# Side-chain changes in an antibody Fv against a glyoxalase-domain protein

The site on this glyoxalase/fosfomycin resistance/dioxygenase domain-containing protein mixes hydrophobic side chains with exposed backbone and charges of both signs. A binder has to cover the nonpolar surface while replacing the water that the polar groups give up. All structures and outcomes here are computed rather than measured, with effects on binding judged from predicted complexes.

Target sequence: MQADVFHLAYPIKDKEDTRLFYRDILGCSVGREAKNWIDFNFFGHQLSFHIRPDAFTGPSVTNDVDGKKVPVRHFGAVLDWQDWHVLRDRLVEFNIEFVIKPYIRFKGETGEQATMFFLDPSGNALEFKSFKDRSQIFAP

Starting Fv: VH: QITLKESGPTLVKPTQTLTLTCTFSGFSLPFEYIKASWIRQPPGKALEWLALIRSFFKNKNNPSLKSRLTVTKDTSKNQVVLTMTNMDPVDTATYYCARLYYNYIFDYWGQGTLVTVSS VL: DIQMTQSPSSLSTSVGDRVTITCRASQGIGDDLAWYQQKPGKAPKLLIYEASTLQSGVASRFSGSGSGTDFTFTISSLQPEDVATYFCQQDLTLPATFGQGTKLEIK

In silico complex, binder last:
């Protein structure tokens, strides 16, 4: 059995800041919306946001990744190599604040992959990855 | 091309409050995504970072200056403003605004304004 | 705070010479280091970021290398217009911190 579309939901602080980021910077079309929530087509998947500023008042749980404190909870997509670089260039152009700046892991090796971590306007963490050889995405 | 210009007083008496304004022009991004810093350089000394101004996350001040600094952003005027209280002669410096690029580097700077603090 | 130490503090050399300036961080900063040029009475100009990436519009005679704590800035062939003070800056964390500078002059 294979799911057609992945669904996820996260809280946000402000709907218009979120719309600017996801629609206008990331290129995600807006789905349905109401006063207190908004949906996006997030790289072919359904991302639902609910306005809950109270979700951001508690302590943050992080891991150390490459000397940076990265939120344990994060989401994103694995993109084609070219699409990942196009997105990276757009994020740099829009001066998005990175938690982990775009870089290549395992360069020249079988598992060569690109990664970047950044925050949306509410502080939700996003990670976008790409594999030079896409057969490596699920490799043991 | 983005241009930054500092404006404000060039002479301030000790204990007075300094207010400096940085006006942005020639940018193509929404101003909400332009992040800025104030950076000062005392005559003949190293640059000292003062504050980070941004729209979506809390501003940050250099801890060495504690609560003396207030920074605000006025999107209707494309401006960022530094307010620095209780000025002292040691605060005499050229004050720059600069745009942040790629986290914490500064790719565009204003021309700077010399602020002299004396009686 | 991360301290940045530059050497030498000043350097006098001839047009066409190779110039080398070093910068040391008080702790590991990966490649989160930038180099700036500042001419008298002017604002700093960004030359290099990520230790070795040349900013757009900057002449190819400028280069940078290093990682961790030790970094090097090089001018391959000094030109008269390169007379300036050069600064390193770490951008790993706030507060952003700068080296004291290296004043470069022509003999």
């Amino acid at each position: 059995m294979q799911a057609d579309v992945f669904h996820l939901a996260y809280p946000i602080k402000d709907k218009e800041d979120t719309r600017l980021f996801y629609r206008d910077i990331l290129g995600c079309s807006v789905g349905r919306e109401a006063k207190n929530w908004i949906d996006f087509n997030f790289f072919g998947h359904q991302l639902s946001f609910h306005i809950r500023p109270d979700a951001f008042t508690g302590p943050s749980v992080t891991n150390d990744v490459d000397g940076k404190k990265v939120p344990v909870r994060h989401f994103g997509a694995v993109l084609d190599w070219q699409d990942w670089h196009v997105l990276r260039d757009r994020l740099v152009e829009f001066n998005i604040e990175f938690v982990i700046k775009p870089y290549i892991r395992f360069k020249g090796e079988t598992g060569e992959q690109a990664t970047m971590f950044f925050l949306d306007p509410s502080g939700n963490a996003l990670e976008f990855k790409s594999f030079k050889d896409r057969s490596q995405i699920f490799a043991p | 091309q983005i241009t930054l210009k500092e404006s404000g007083p060039t002479l301030v008496k000790p204990t007075q409050t300094l207010t400096l304004t940085c006006t942005f022009s020639g940018f193509s991004l929404p101003f909400e995504y332009i992040k800025a810093s104030w950076i000062r350089q005392p005559p003949g000394k190293a640059l000292e970072w003062l504050a980070l101004i941004r729209s979506f996350f809390k501003n940050k001040n250099n801890p060495s200056l504690k609560s003396r600094l207030t920074v605000t952003k006025d999107t209707s005027k494309n401006q960022v403003v530094l307010t620095m209280t209780n000025m002292d002669p040691v605060d005499t410096a050229t004050y720059y605004c600069a745009r942040l690029y790629y986290n914490y580097i500064f790719d565009y700077w204003g021309q700077g304004t010399l602020v002299t603090v004396s009686s | 705070d991360i301290q940045m130490t530059q050497s030498p503090s000043s350097l006098s050399t001839s047009v066409g010479d190779r110039v080398t300036i070093t910068c040391r961080a008080s702790q590991g900063i990966g490649d989160d280091l930038a180099w700036y040029q500042q001419k008298p009475g002017k604002a700093p100009k960004l030359l290099i970021y990520e230790a070795s990436t040349l900013q757009s519009g900057v002449a190819s005679r400028f280069s940078g290398s290093g990682s961790g704590t030790d970094f090097t800035f090089t001018i391959s062939s000094l030109q008269p217009e390169d007379v300036a003070t050069y600064f390193c800056q770490q951008d790993l964390t706030l507060p952003a911190t700068f080296g004291q500078g290296t004043k470069l002059e022509i003999k």

Binder residues are marked HC (heavy chain) or LC (light chain), and unmarked residues are the target's. Numbering is sequential along each chain. The starting Fv is the first running best.

## Trial 1: HC N103Y

Tyrosine replaces HC N103 in CDR-H3, which lies against E97, F98 and K101 and hydrogen-bonds to the F98 backbone. The predicted effect is a large decrease in binding, and the change is dropped. No reliable pose emerges, but the ring may be too bulky for this space.

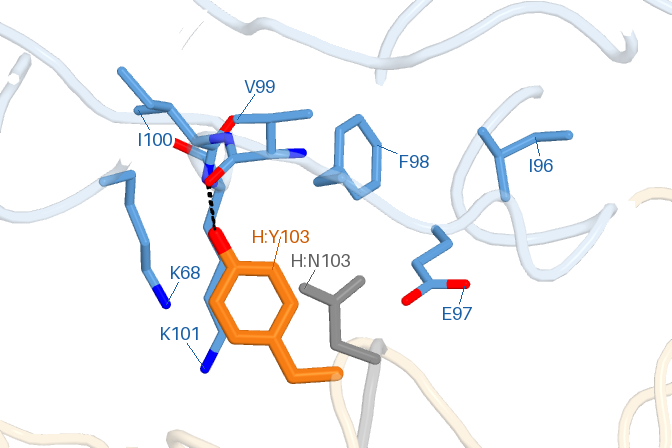
HC N103Y near E97, F98 and K101, with the old side chain gray, the new one orange and target residues blue. Here and below, any dashes link polar atoms that lie close in one sampled model; the text follows the consensus of the predictions, so the two can differ.

## Trial 2: HC Y102A and LC D91Q

HC Y102 in CDR-H3 contacts V92, F98, K101 and P102, and its backbone bonds to N95. LC D91 in CDR-L3 forms a salt bridge with K101. With alanine and glutamine in their places, the binder is predicted to hold the target far less firmly, and neither is kept. The pose is uncertain, and the loss of the ring, the charge or both could be responsible.

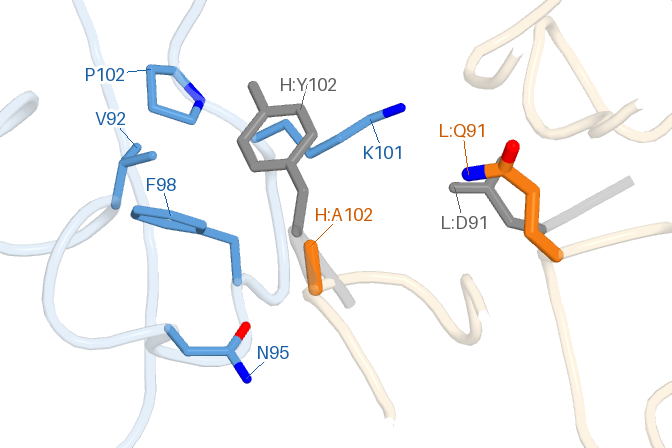
HC Y102A and LC D91Q near V92, F98, K101 and P102.

## Trial 3: HC F56E

HC F56 in CDR-H2, which rests on D17 and P121, becomes glutamate. In the predictions this appears to compromise binding, so phenylalanine stays. The new contacts cannot be placed with confidence, though a carboxylate would plausibly repel D17 and cover proline poorly.

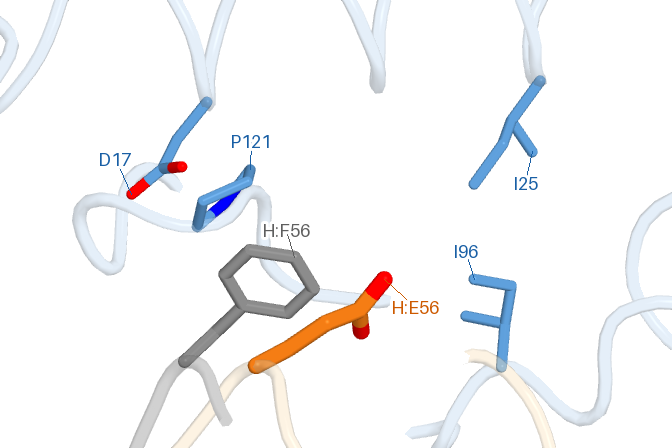
HC F56E near D17, I25, I96 and P121.

## Trial 4: HC R54G and LC D32G

Glycine replaces both HC R54 in CDR-H2, salt-bridged to E97, and LC D32 in CDR-L1, salt-bridged to K101. Computed binding falls sharply, and the start remains the running best. There is no dependable structure to inspect. Lost charge pairing or added loop flexibility at either position may be the cause.

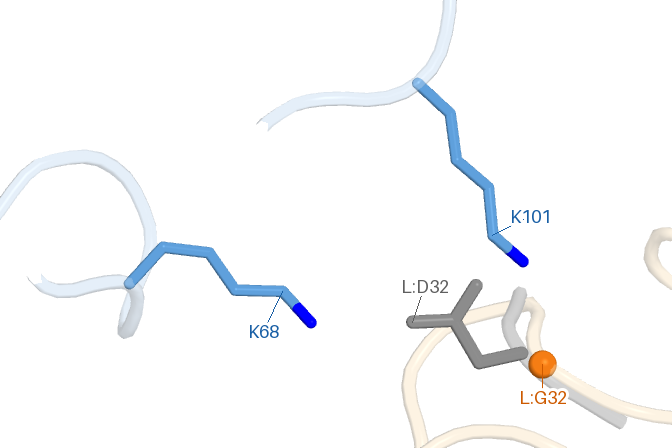
LC D32G near K68 and K101.

## Trial 5: LC L92F

LC L92 in CDR-L3 only grazes K68. With phenylalanine there, the binder is predicted to hold the target more firmly, and this becomes the running best. LC F92 lies against G67 and K68, and its backbone hydrogen-bonds to K68. LC E50 also gains packing and a salt bridge with K101. The broad ring probably covers surface that leucine hardly reaches.

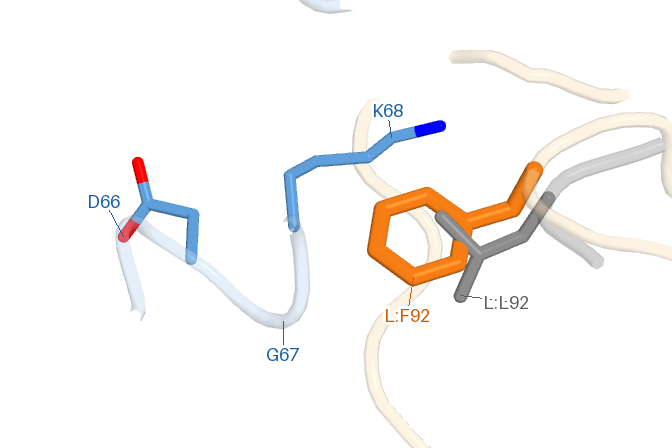
LC L92F near D66, G67 and K68.

## Trial 6: HC K35R

Arginine replaces HC K35 in CDR-H1, which touches N95, bonds to its backbone and forms a salt bridge with E97. The change appears to boost modelled binding and is carried forward. HC R35 keeps the salt bridge, packs against E97 and hydrogen-bonds to N95, although the HC Y102 backbone bond to N95 drops out of this model. The flat guanidinium group may span N95 and E97 better than an amine does.

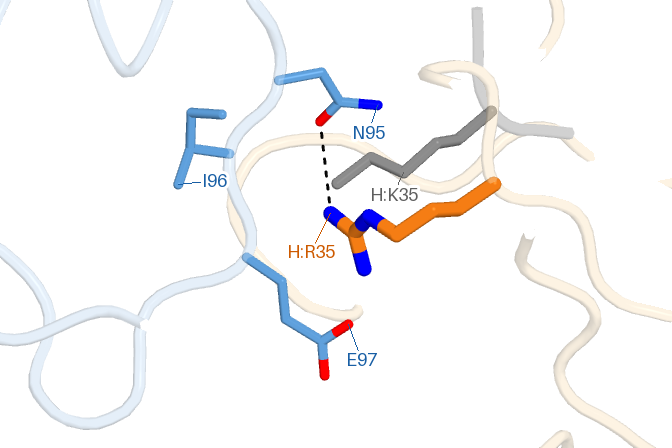
HC K35R near N95, I96 and E97.

## Trial 7: HC S55F and HC L100T

HC S55 in CDR-H2, which has no consistent target contact, becomes phenylalanine. HC L100 in CDR-H3, whose backbone bonds to N95, becomes threonine. Predicted binding increases, and both changes join the running best. HC F55 reaches L20, while HC T100 keeps the backbone bond. New packing also appears between HC Y33 and F94, HC R54 and E97, and HC F56 and L20. Fuller hydrophobic coverage is a plausible reason, but neither change is tested alone.

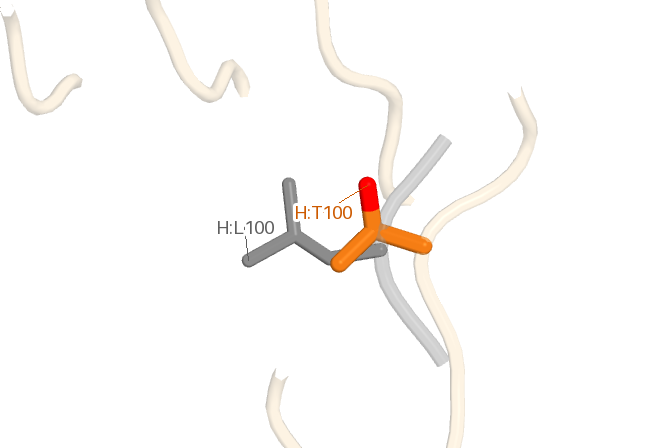
HC L100T, with no target residue close enough to be drawn.

## Trial 8: HC R35E

HC R35 hydrogen-bonds to N95 and pairs with E97. With glutamate there, the binder is expected to hold the target much less firmly, so arginine stays. HC E35 still bonds to N95, but the salt bridge is gone and neighbouring contacts rearrange. Taken together, lysine, arginine and glutamate suggest that this position needs a positive charge facing E97.

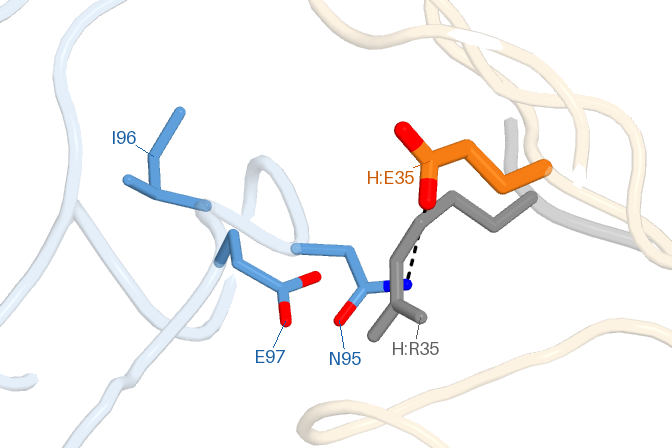
HC R35E near N95, I96 and E97.

## Trial 9: HC R54K

Lysine replaces HC R54, which both packs against E97 and forms a salt bridge with it. The change appears roughly neutral for predicted binding and is not adopted. HC K54 keeps the salt bridge without the packing, which suggests that charge matters more than shape here.

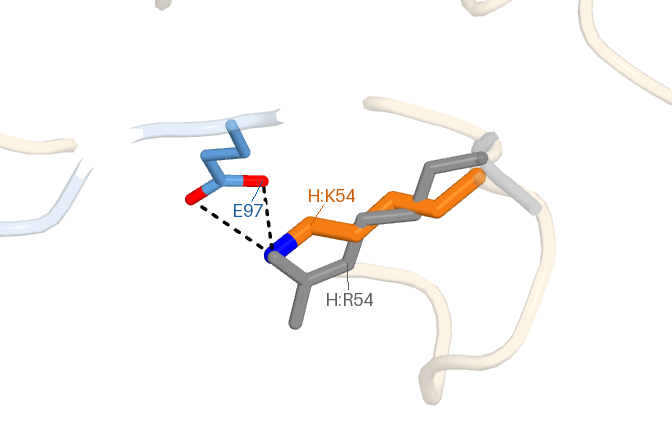
HC R54K near E97.

## Trial 10: HC F57L and HC T100Y

HC F57 in CDR-H2, which covers L119, D120 and P121, becomes leucine. HC T100, bonded through its backbone to N95, becomes tyrosine. The computed result is a large decrease in binding, and the pair is discarded. HC L57 reaches only P121. HC Y100 keeps the backbone bond, but HC Y101 loses its bond to V92 and HC Y104 its packing on E97. Reduced coverage, a crowded CDR-H3 or both could explain the drop.

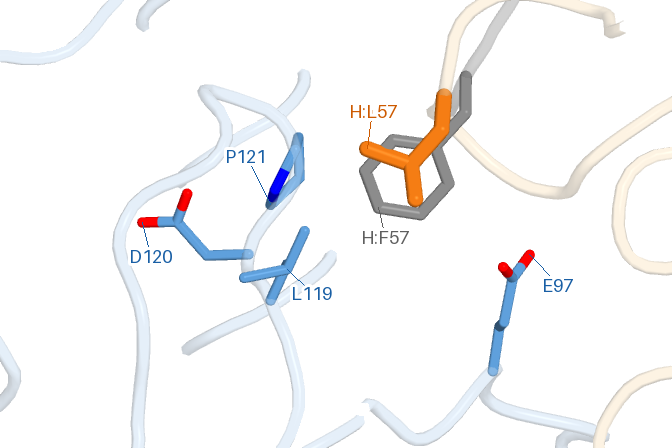
HC F57L near L119, D120 and P121.

## Trial 11: HC Y101Q and LC D32E

HC Y101 in CDR-H3 lies against V92 and N95 and bonds to the V92 backbone, while LC D32 touches and pairs with K101. With glutamine and glutamate in their places, the modelled binder holds the target far less firmly, and neither is kept. HC Q101 merely brushes V92 and N95, whereas LC E32 retains K101 and adds a salt bridge to K68. This points toward the lost tyrosine, although the trial does not separate the changes.

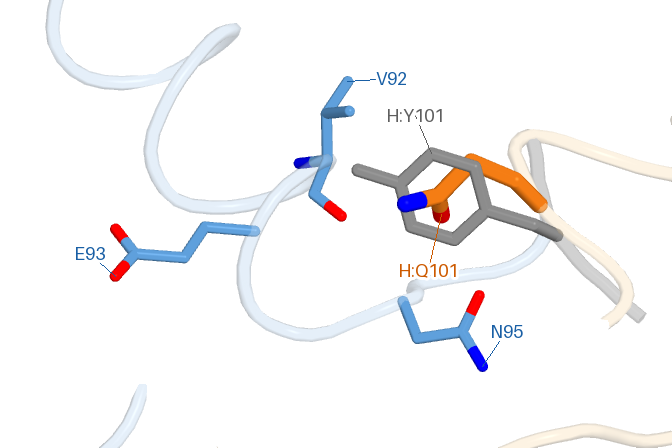
HC Y101Q near V92, E93 and N95.

## Trial 12: LC E50Y

Tyrosine replaces LC E50 in CDR-L2, which makes only marginal contact with K101 in the running best. Predicted binding appears about the same, and glutamate stays. LC Y50 rests against K101, while HC R54 loses its packing on E97. These shifts may offset each other, or the position may contribute little.

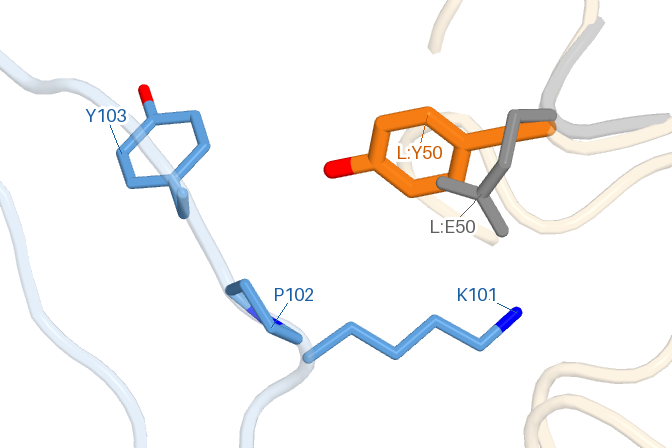
LC E50Y near K101, P102 and Y103.

## Trial 13: HC Y102E and HC N103Q

Glutamate replaces HC Y102, which contacts V92, F98, K101 and P102, and glutamine replaces HC N103, which bonds to the F98 backbone. Predicted binding decreases steeply, leaving the running best unchanged. HC E102 only skims the target loop. HC Q103 still touches K101 but bonds to K68 instead of F98, and K101 exchanges LC D91 for LC D31 as a partner. Lost aromatic packing and the lost backbone bond may both contribute.

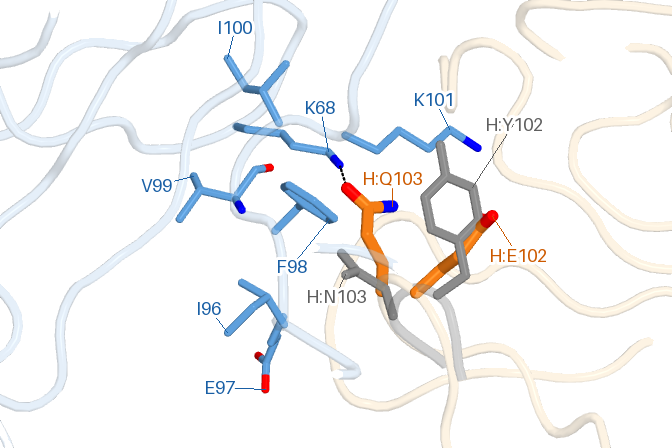
HC Y102E and HC N103Q near K68, E97, F98 and K101.

## Trial 14: HC N103L

HC N103 sits among E97, F98 and K101. With leucine, which is similar in shape but nonpolar, the binder is predicted to hold the target much less firmly, so asparagine stays. HC L103 touches F98 and K101 but gives up the E97 contact and the bond to the F98 backbone, and LC D91 loses its salt bridge. Packing alone apparently cannot replace the amide.

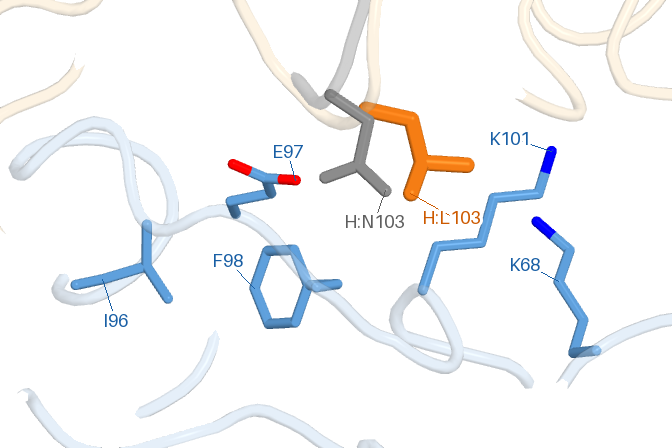
HC N103L near E97, F98 and K101.

## Trial 15: HC F56L and LC E50P

HC F56, now in contact with D17, L20, F21, I25 and P121, becomes leucine, and LC E50, at the fringe of K101, becomes proline. The pair appears to compromise computed binding and is set aside. HC L56 no longer reaches I25, HC F55 leaves L20 and HC Y102 leaves P102, while LC P50 contacts K101. Leucine may underfill the hydrophobic patch, though proline could also distort its loop.

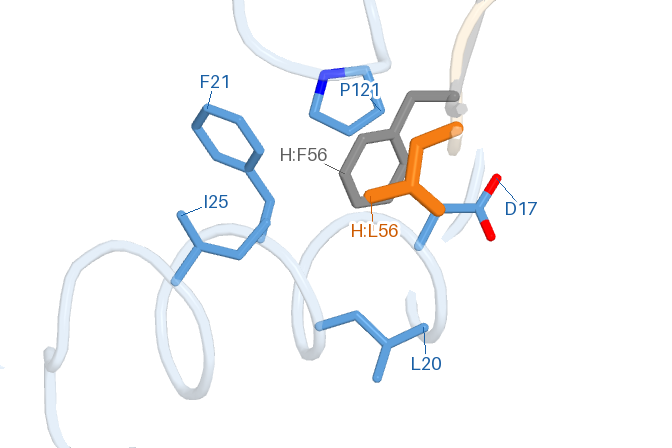
HC F56L near D17, L20, F21, I25 and P121.

## Trial 16: HC N103W

Tryptophan replaces HC N103, with its bond to the F98 backbone and its contacts to E97 and K101. The predicted effect is a large loss of binding, and the change is rejected. HC W103 lies against F98, V99 and K101 without that bond, and HC Y102 loses contact with F98. Every replacement tried here is consistent with a need for a short, precisely placed amide.

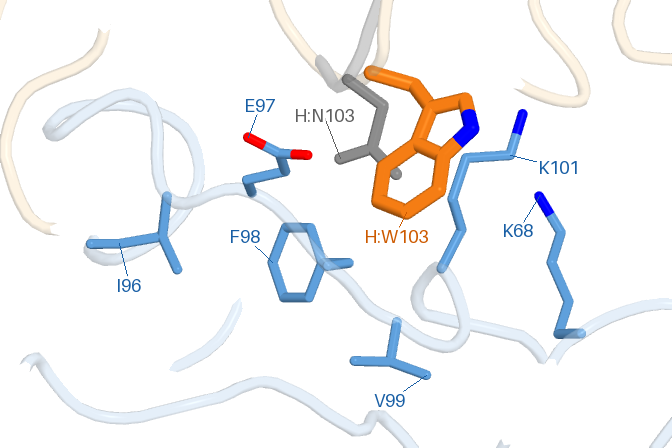
HC N103W near F98, V99 and K101.

## The design with HC K35R, HC S55F, HC L100T and LC L92F

The overall best carries the changes from trials 5, 6 and 7. It is predicted to bind far better than the start, and its interface is modelled with confidence.

Final Fv: VH: QITLKESGPTLVKPTQTLTLTCTFSGFSLPFEYIRASWIRQPPGKALEWLALIRFFFKNKNNPSLKSRLTVTKDTSKNQVVLTMTNMDPVDTATYYCARTYYNYIFDYWGQGTLVTVSS VL: DIQMTQSPSSLSTSVGDRVTITCRASQGIGDDLAWYQQKPGKAPKLLIYEASTLQSGVASRFSGSGSGTDFTFTISSLQPEDVATYFCQQDFTLPATFGQGTKLEIK

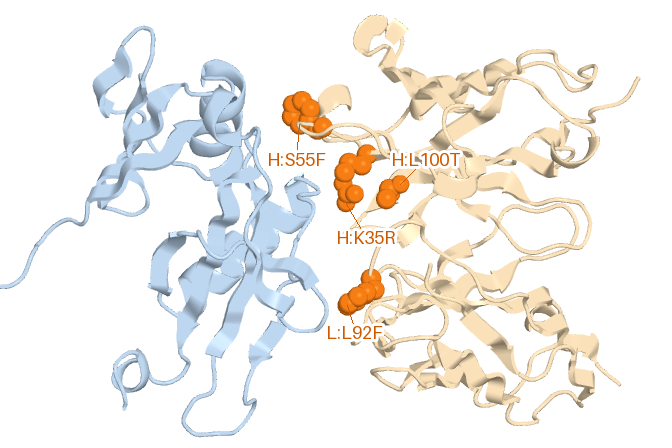
The final complex, with the target pale blue, the binder pale orange and side chains that differ from the start as orange spheres.

## What the predictions favor

The predictions favor a CDR-H3 fitted closely to the target from V92 to P102, with tyrosines at HC 101 and HC 102 and, most clearly, asparagine at HC 103 bonding to the F98 backbone. E97 is best met by positive charge: arginine at HC 35, and arginine or lysine at HC 54. Aspartates at LC 32 and LC 91 pair with K101, and phenylalanine at LC 92 covers G67 and K68. Phenylalanines at HC 55 to HC 57 cover the surface around L20, I25 and P121. Support for HC 55, HC 57, HC 100 to HC 102 and the LC aspartates comes only from paired changes and is less certain.

The predictions disfavor acidic residues at HC 35 or HC 56 and bulky or nonpolar residues at HC 103. They also weigh against combinations that trim the contacting aromatic rings or remove the charged partners of E97 and K101.